# Mutating a nanobody against an Immunity protein 63 domain-containing protein

The target, a bacterial Immunity protein 63 domain-containing protein: MIIKLKNKIESEVAKIGNLKLDEFGIYFSEQPSYYPEGISVIEDGNGRYNLVFTERGEITSEIPKLDDNEVTYQILKIIIKNISSHNIDEKDVDLIDNLIKNNEFEKVSQLVEKVQENRYRYEKELFEKISPLYTSWYEREHS

The starting nanobody, numbered sequentially rather than by an antibody scheme: QVQLQESGGGLVQAGGSLRLSCAASGNTSSSLIYGWYRQAPGKEREFVAAIWVDGHTVYADSVKGRFTISRDNAKNTVYLQMNSLKPEDTAVYYCASNPVRYWGQGTQVTVSS

All structures and binding effects described here are computed predictions, not laboratory measurements.

## CDR1 and target Q116

The predicted outcome of S30->T + Y59->S is essentially no change in target engagement. Binder position 30 in CDR1 hydrogen-bonds to target Q116 through its backbone, which either residue can supply. In CDR2, both tyrosine and serine at 59 only graze target K101. The starting design remains the running best.

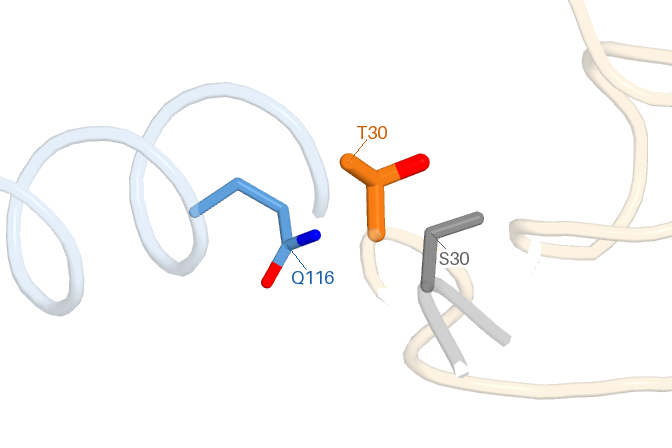
S30->T beside target Q116, with the old side chain gray, the new one orange and target residues blue. Here and below, any dashes link polar atoms that lie close in one sampled model; the text counts only contacts that most of the models share.

The mutant S30->G + L32->V + D54->S outperforms the running best in prediction and replaces it. G30 keeps the backbone bond to target Q116, and the smaller V32 still rests against target V115 and Q116. In CDR2, S54 brushes target S85 and H86, where aspartate had no steady contact. Binder S29 and S31 gain backbone hydrogen bonds to target K81 and R119, respectively, although binder R101 loses its salt bridge to target E113. Smaller side chains may let CDR1 settle closer, but no single mutation can be credited.

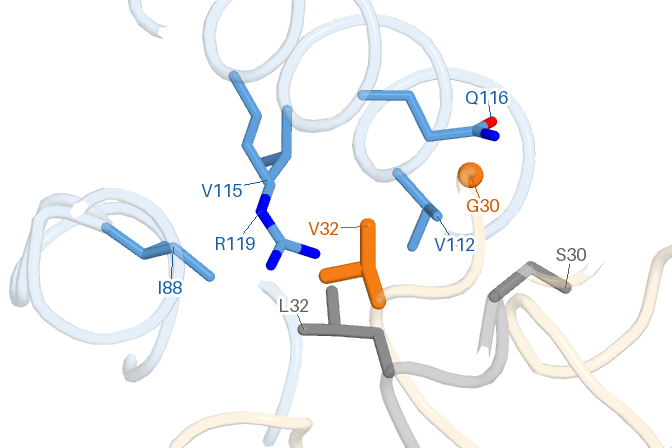
L32->V and S30->G with target I88, V112, V115, Q116 and R119.

## The loops facing target K81 and F105

With S29->T + V53->L + V100->E, predicted affinity falls sharply, and the mutant is dropped. Binder S29 hydrogen-bonded to target K81 and H142, whereas T29 merely skims target Q116. Binder S31 also loses its bond to target R119. Position 53 still meets target S85. In CDR3, E100 still lies against target F105, but puts a charge beside an aromatic ring, which may add to the cost.

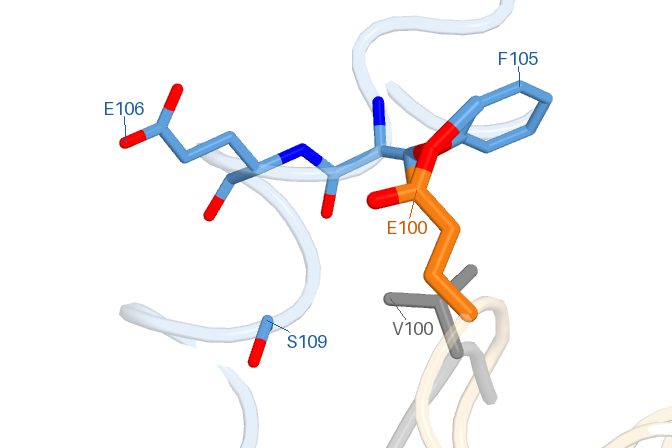
V100->E with target F105, E106 and S109.

The S29->N + I33->K + Y59->R + P99->A change is predicted to hurt binding and is not kept. Binder N29 loses serine's hydrogen bonds, R59 finds no steady partner, and K33 lies against target I100 where isoleucine met V112. In CDR3, A99 gives up proline's contacts with target I100, V108 and V112, suggesting that alanine is too small for this hydrophobic surface.

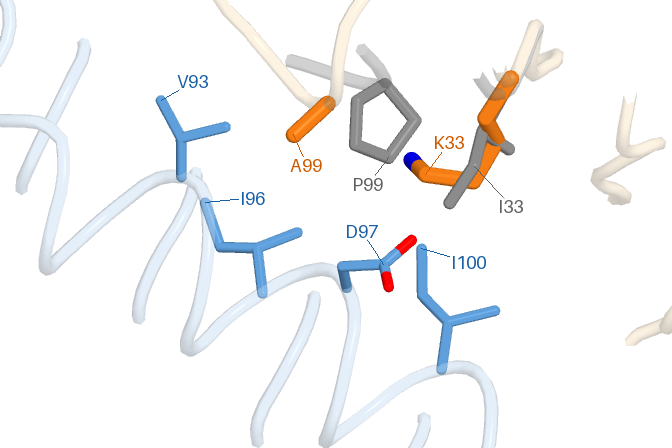
P99->A and I33->K with target V93, I96, D97 and I100, the old binder overlaid on the new pose.

With S29->L + V32->S + V58->N + V100->F present, the binder's hold is expected to loosen. Binder L29 keeps the backbone bond to target K81 and spreads across K77, K81, Y138, E141 and H142. S32 trades packing on target V115 and Q116 for a hydrogen bond to R119, while N58 adds one to the backbone of target D97. F100 covers target I100 and V108, which binder P99 no longer reaches. The lost hydrophobic packing may outweigh the gains, and the running best stands.

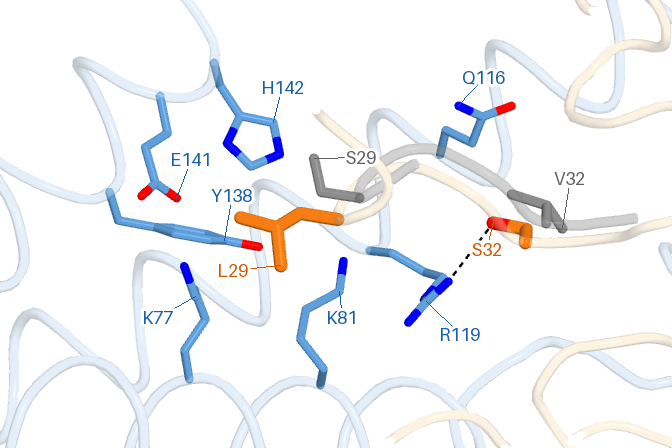
S29->L and V32->S with target K77, K81, Q116, R119, Y138, E141 and H142.

## CDR2, CDR3 and the helices opposite

Next comes S54->N + H56->Q, which diminishes modelled binding and is set aside. Binder N54, like serine, makes only glancing contact around target S85 and H86. H56 lay against target V93 and hydrogen-bonded to D97, but Q56 only brushes V93. Losing that link to the acidic side chain is the likelier cause.

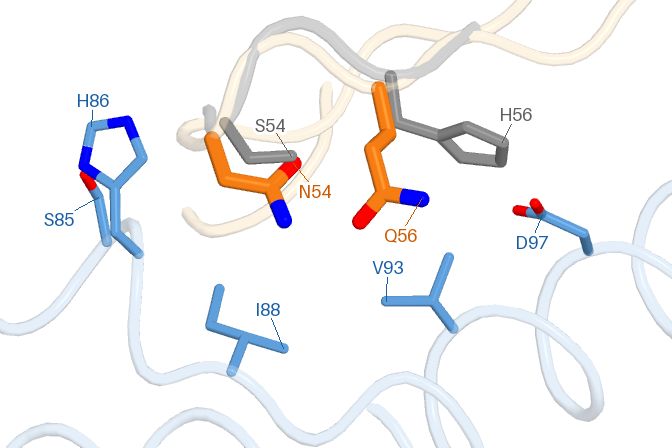
H56->Q and S54->N with target S85, H86, I88, V93 and D97.

For G30->R + S31->W + N98->W, predicted engagement is about unchanged, so the running best stays. Binder R30 packs against target Q116 in place of the backbone bond, and W31 retains the backbone bond to target R119. In CDR3, W98 extends asparagine's contact with target V112 to V108 and S109, hydrogen-bonding to the latter. Meanwhile binder V32 leaves target V115 and binder P99 leaves target I100. The added bulk seems to redistribute contacts without net benefit.

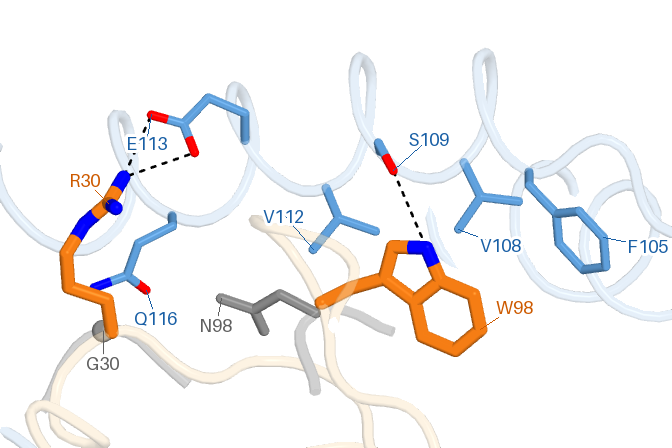
N98->W and G30->R with target F105, V108, S109, V112, E113 and Q116.

The mutant S29->L + H56->R + V58->L + P99->V is predicted to outperform the running best and takes its place. Binder R56 keeps the contact with target V93 and forms salt bridges to E90, D94 and D97, a natural match of a long cation to an acidic patch. L58 reaches target I100 as well as D97 and K101. V99 covers target I100 and V108, exchanging V112 for F105. L29 keeps its backbone bond to target K81 and nestles against K81, Y138, E141 and H142. Leucine 29 also appeared in a losing mutant, so it cannot guarantee a gain by itself.

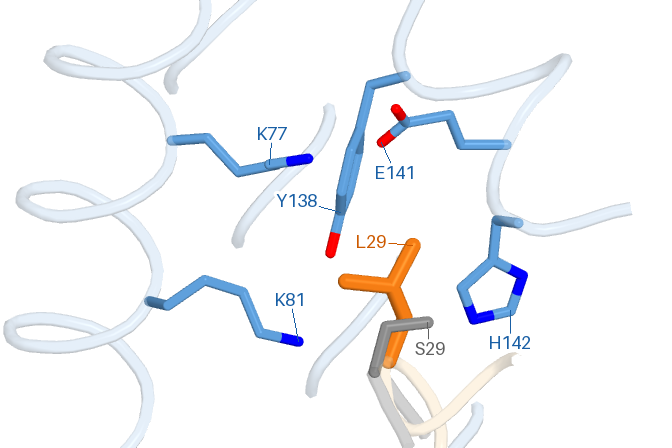
S29->L with target K77, K81, Y138, E141 and H142.

As a result of V100->T + R101->Q, computed affinity increases, giving a new running best. Neither CDR3 position had a steady contact in the preceding one. Now binder T100 rests against target F105, and Q101 hydrogen-bonds to target Q116. Two idle residues join the interface, though their contributions cannot be separated.

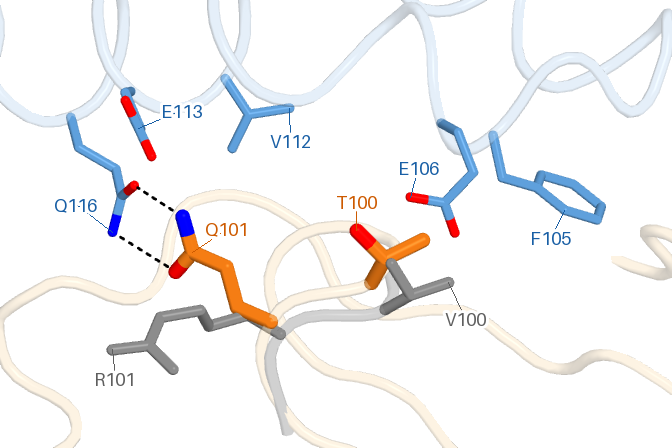
R101->Q and V100->T with target F105, E106, V112, E113 and Q116.

## CDR1 and the target's C-terminal end

The V32->M + Y59->Q change hurts predicted binding severely and is discarded. Binder Q59 skims target K101 just as tyrosine did. M32 keeps target V115 but leaves Q116 and reaches I88 and V112. Along the same loop, binder N27 loses its hydrogen bond to the backbone of target E141, and L29 loses its bond to K81 and its contact with Y138. The longer side chain plausibly displaces CDR1.

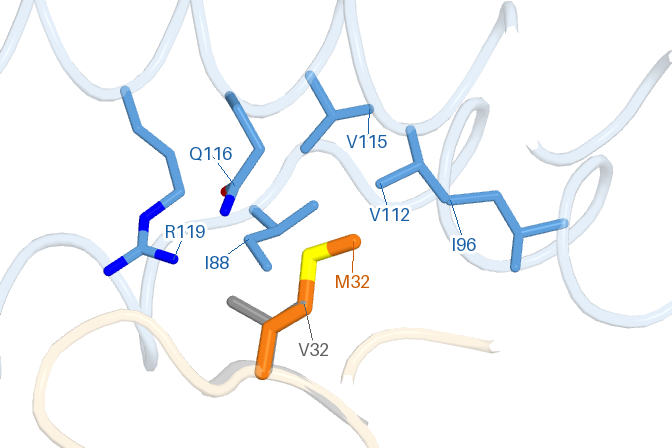
V32->M with target I88, I96, V112, V115, Q116 and R119, the old binder overlaid on the new pose.

Given L29->A + S31->I + V99->P, the modelled hold loosens, and the running best is retained. Binder A29 and I31 preserve the backbone bonds to target K81 and R119, but alanine loses leucine's packing, and P99 misses target F105. Binder N27 and framework F47 also lose their hydrogen bonds to target E141 and N103, respectively. The CDR1 backbone bonds alone appear insufficient.

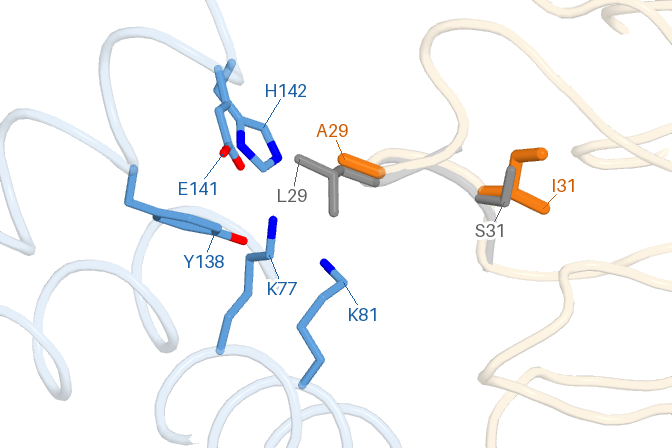
L29->A and S31->I with target K77, K81, Y138, E141 and H142.

L29->E + Q101->N greatly diminishes predicted binding and is not carried forward. Binder E29 forms salt bridges with target K77 and K81, but gives up packing on K81, Y138 and E141. The shorter N101 no longer reaches target Q116, and binder N27 again loses its bond. Exposed salt bridges compete with water, which may be why they fail to offset these losses.

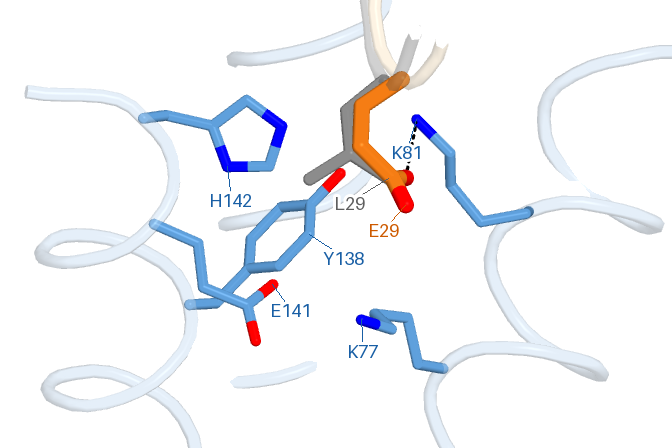
L29->E with target K77, K81, Y138, E141 and H142.

## Around target I100 and the CDR1 contacts

The predicted outcome of S31->G + L58->V is a large loss, leaving the running best in place. Binder V58 keeps target D97 and K101 but falls short of I100. G31 loses the backbone bond to target R119, and binder N27 and L29 lose their hydrogen bonds too. Serine, tryptophan and isoleucine all supported the R119 bond, so glycine's flexibility may be unsettling the loop.

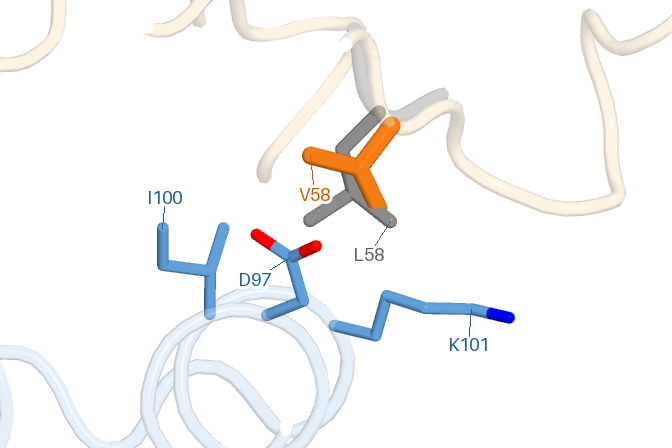
L58->V with target D97, I100 and K101.

The mutant L29->F + T100->S underperforms the running best in prediction and is dropped. Binder F29 makes no steady contact, while N27 and S31 lose their hydrogen bonds, suggesting that the rigid ring fits poorly where leucine sat. S100 swaps packing against target F105 for a hydrogen bond to its backbone.

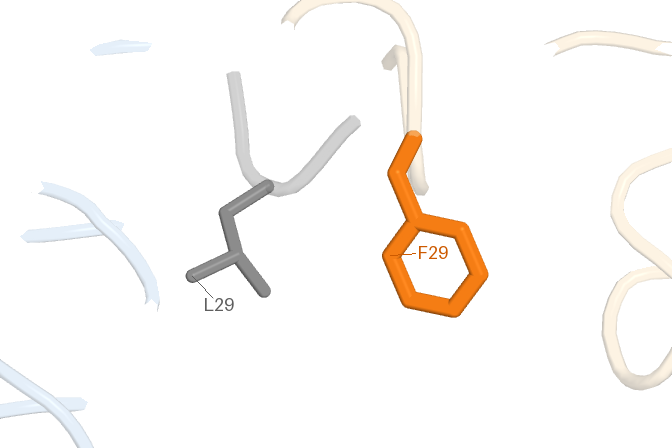
L29->F, with the old binder overlaid on the new pose and no target residue close enough to draw.

With I33->T + L58->I, predicted affinity holds about level, and the running best is unchanged. Binder I33 only grazed target I100, so threonine's lack of contact sacrifices little. I58 retains target D97 and K101 but loses I100. That contact thus looks dispensable, which points toward G31 as the main problem in the earlier S31->G + L58->V mutant.

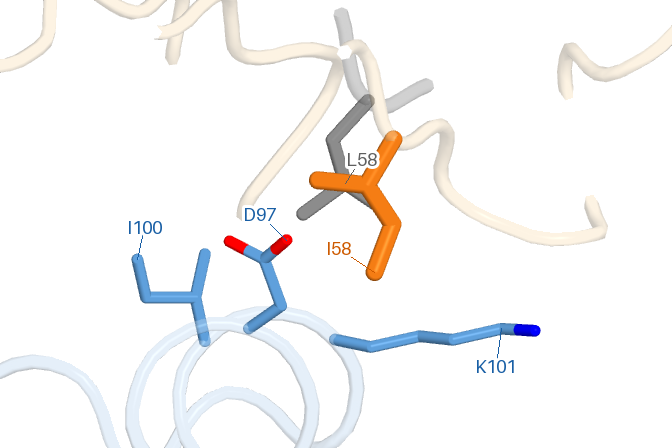
L58->I with target D97, I100 and K101.

The L29->R + W52->E + Y59->L change is predicted to hurt binding badly and is rejected. No reliable pose emerges, so new contacts cannot explain the result. Binder W52 in CDR2 had covered target V93 and I96 and hydrogen-bonded to D97. Glutamate there would remove the ring and bring negative charge toward an acidic patch, while R29 could be repelled by target K81. Position 59 had been peripheral.

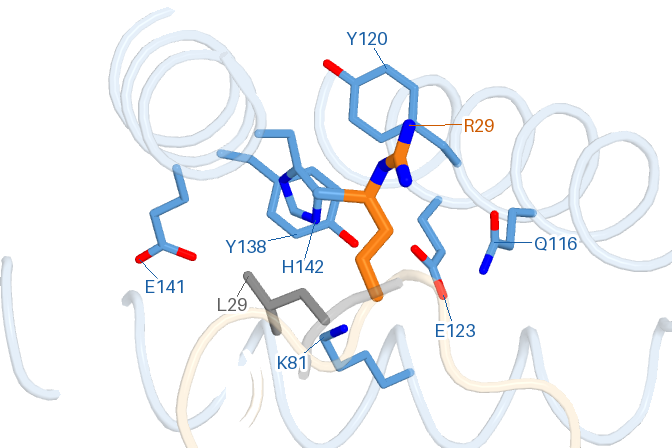
L29->R with target K81, Q116, Y120, E123, Y138, E141 and H142.

## The whole interface

The best design overall carries S29->L + S30->G + L32->V + D54->S + H56->R + V58->L + P99->V + V100->T + R101->Q. It is predicted to bind far better than the start, with a confidently modelled interface.

Its sequence: QVQLQESGGGLVQAGGSLRLSCAASGNTLGSVIYGWYRQAPGKEREFVAAIWVSGRTLYADSVKGRFTISRDNAKNTVYLQMNSLKPEDTAVYYCASNVTQYWGQGTQVTVSS

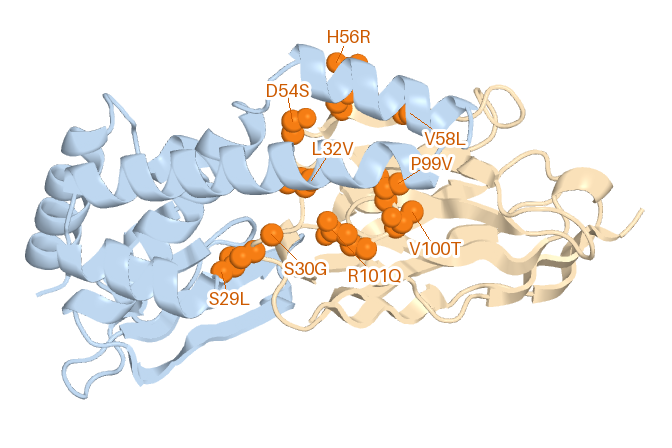
The final complex, target pale blue and binder pale orange, with side chains that differ from the start as orange spheres.

In CDR1, the predictions favor leucine at binder 29, against target K81, Y138, E141 and H142, and compact valine at 32, against V115 and Q116. Positions 30 and 31 bond through their backbones and tolerate several side chains, provided the loop stays seated.

In CDR2, they favor tryptophan at binder 52 over target V93 and I96, arginine at 56 facing E90, D94 and D97, and leucine or isoleucine at 58. The target's hydrophobic I100, F105 and V108 suit binder V99 and T100 alongside framework Y37 and F47, while glutamine at binder 101 reaches target Q116.

The predictions argue against charged or aromatic residues at binder 29, glycine at 31, methionine or serine at 32, glutamate at 52 or 100, glutamine at 56 and alanine at 99. Each was tried only alongside other mutations, so these cautions are inferences.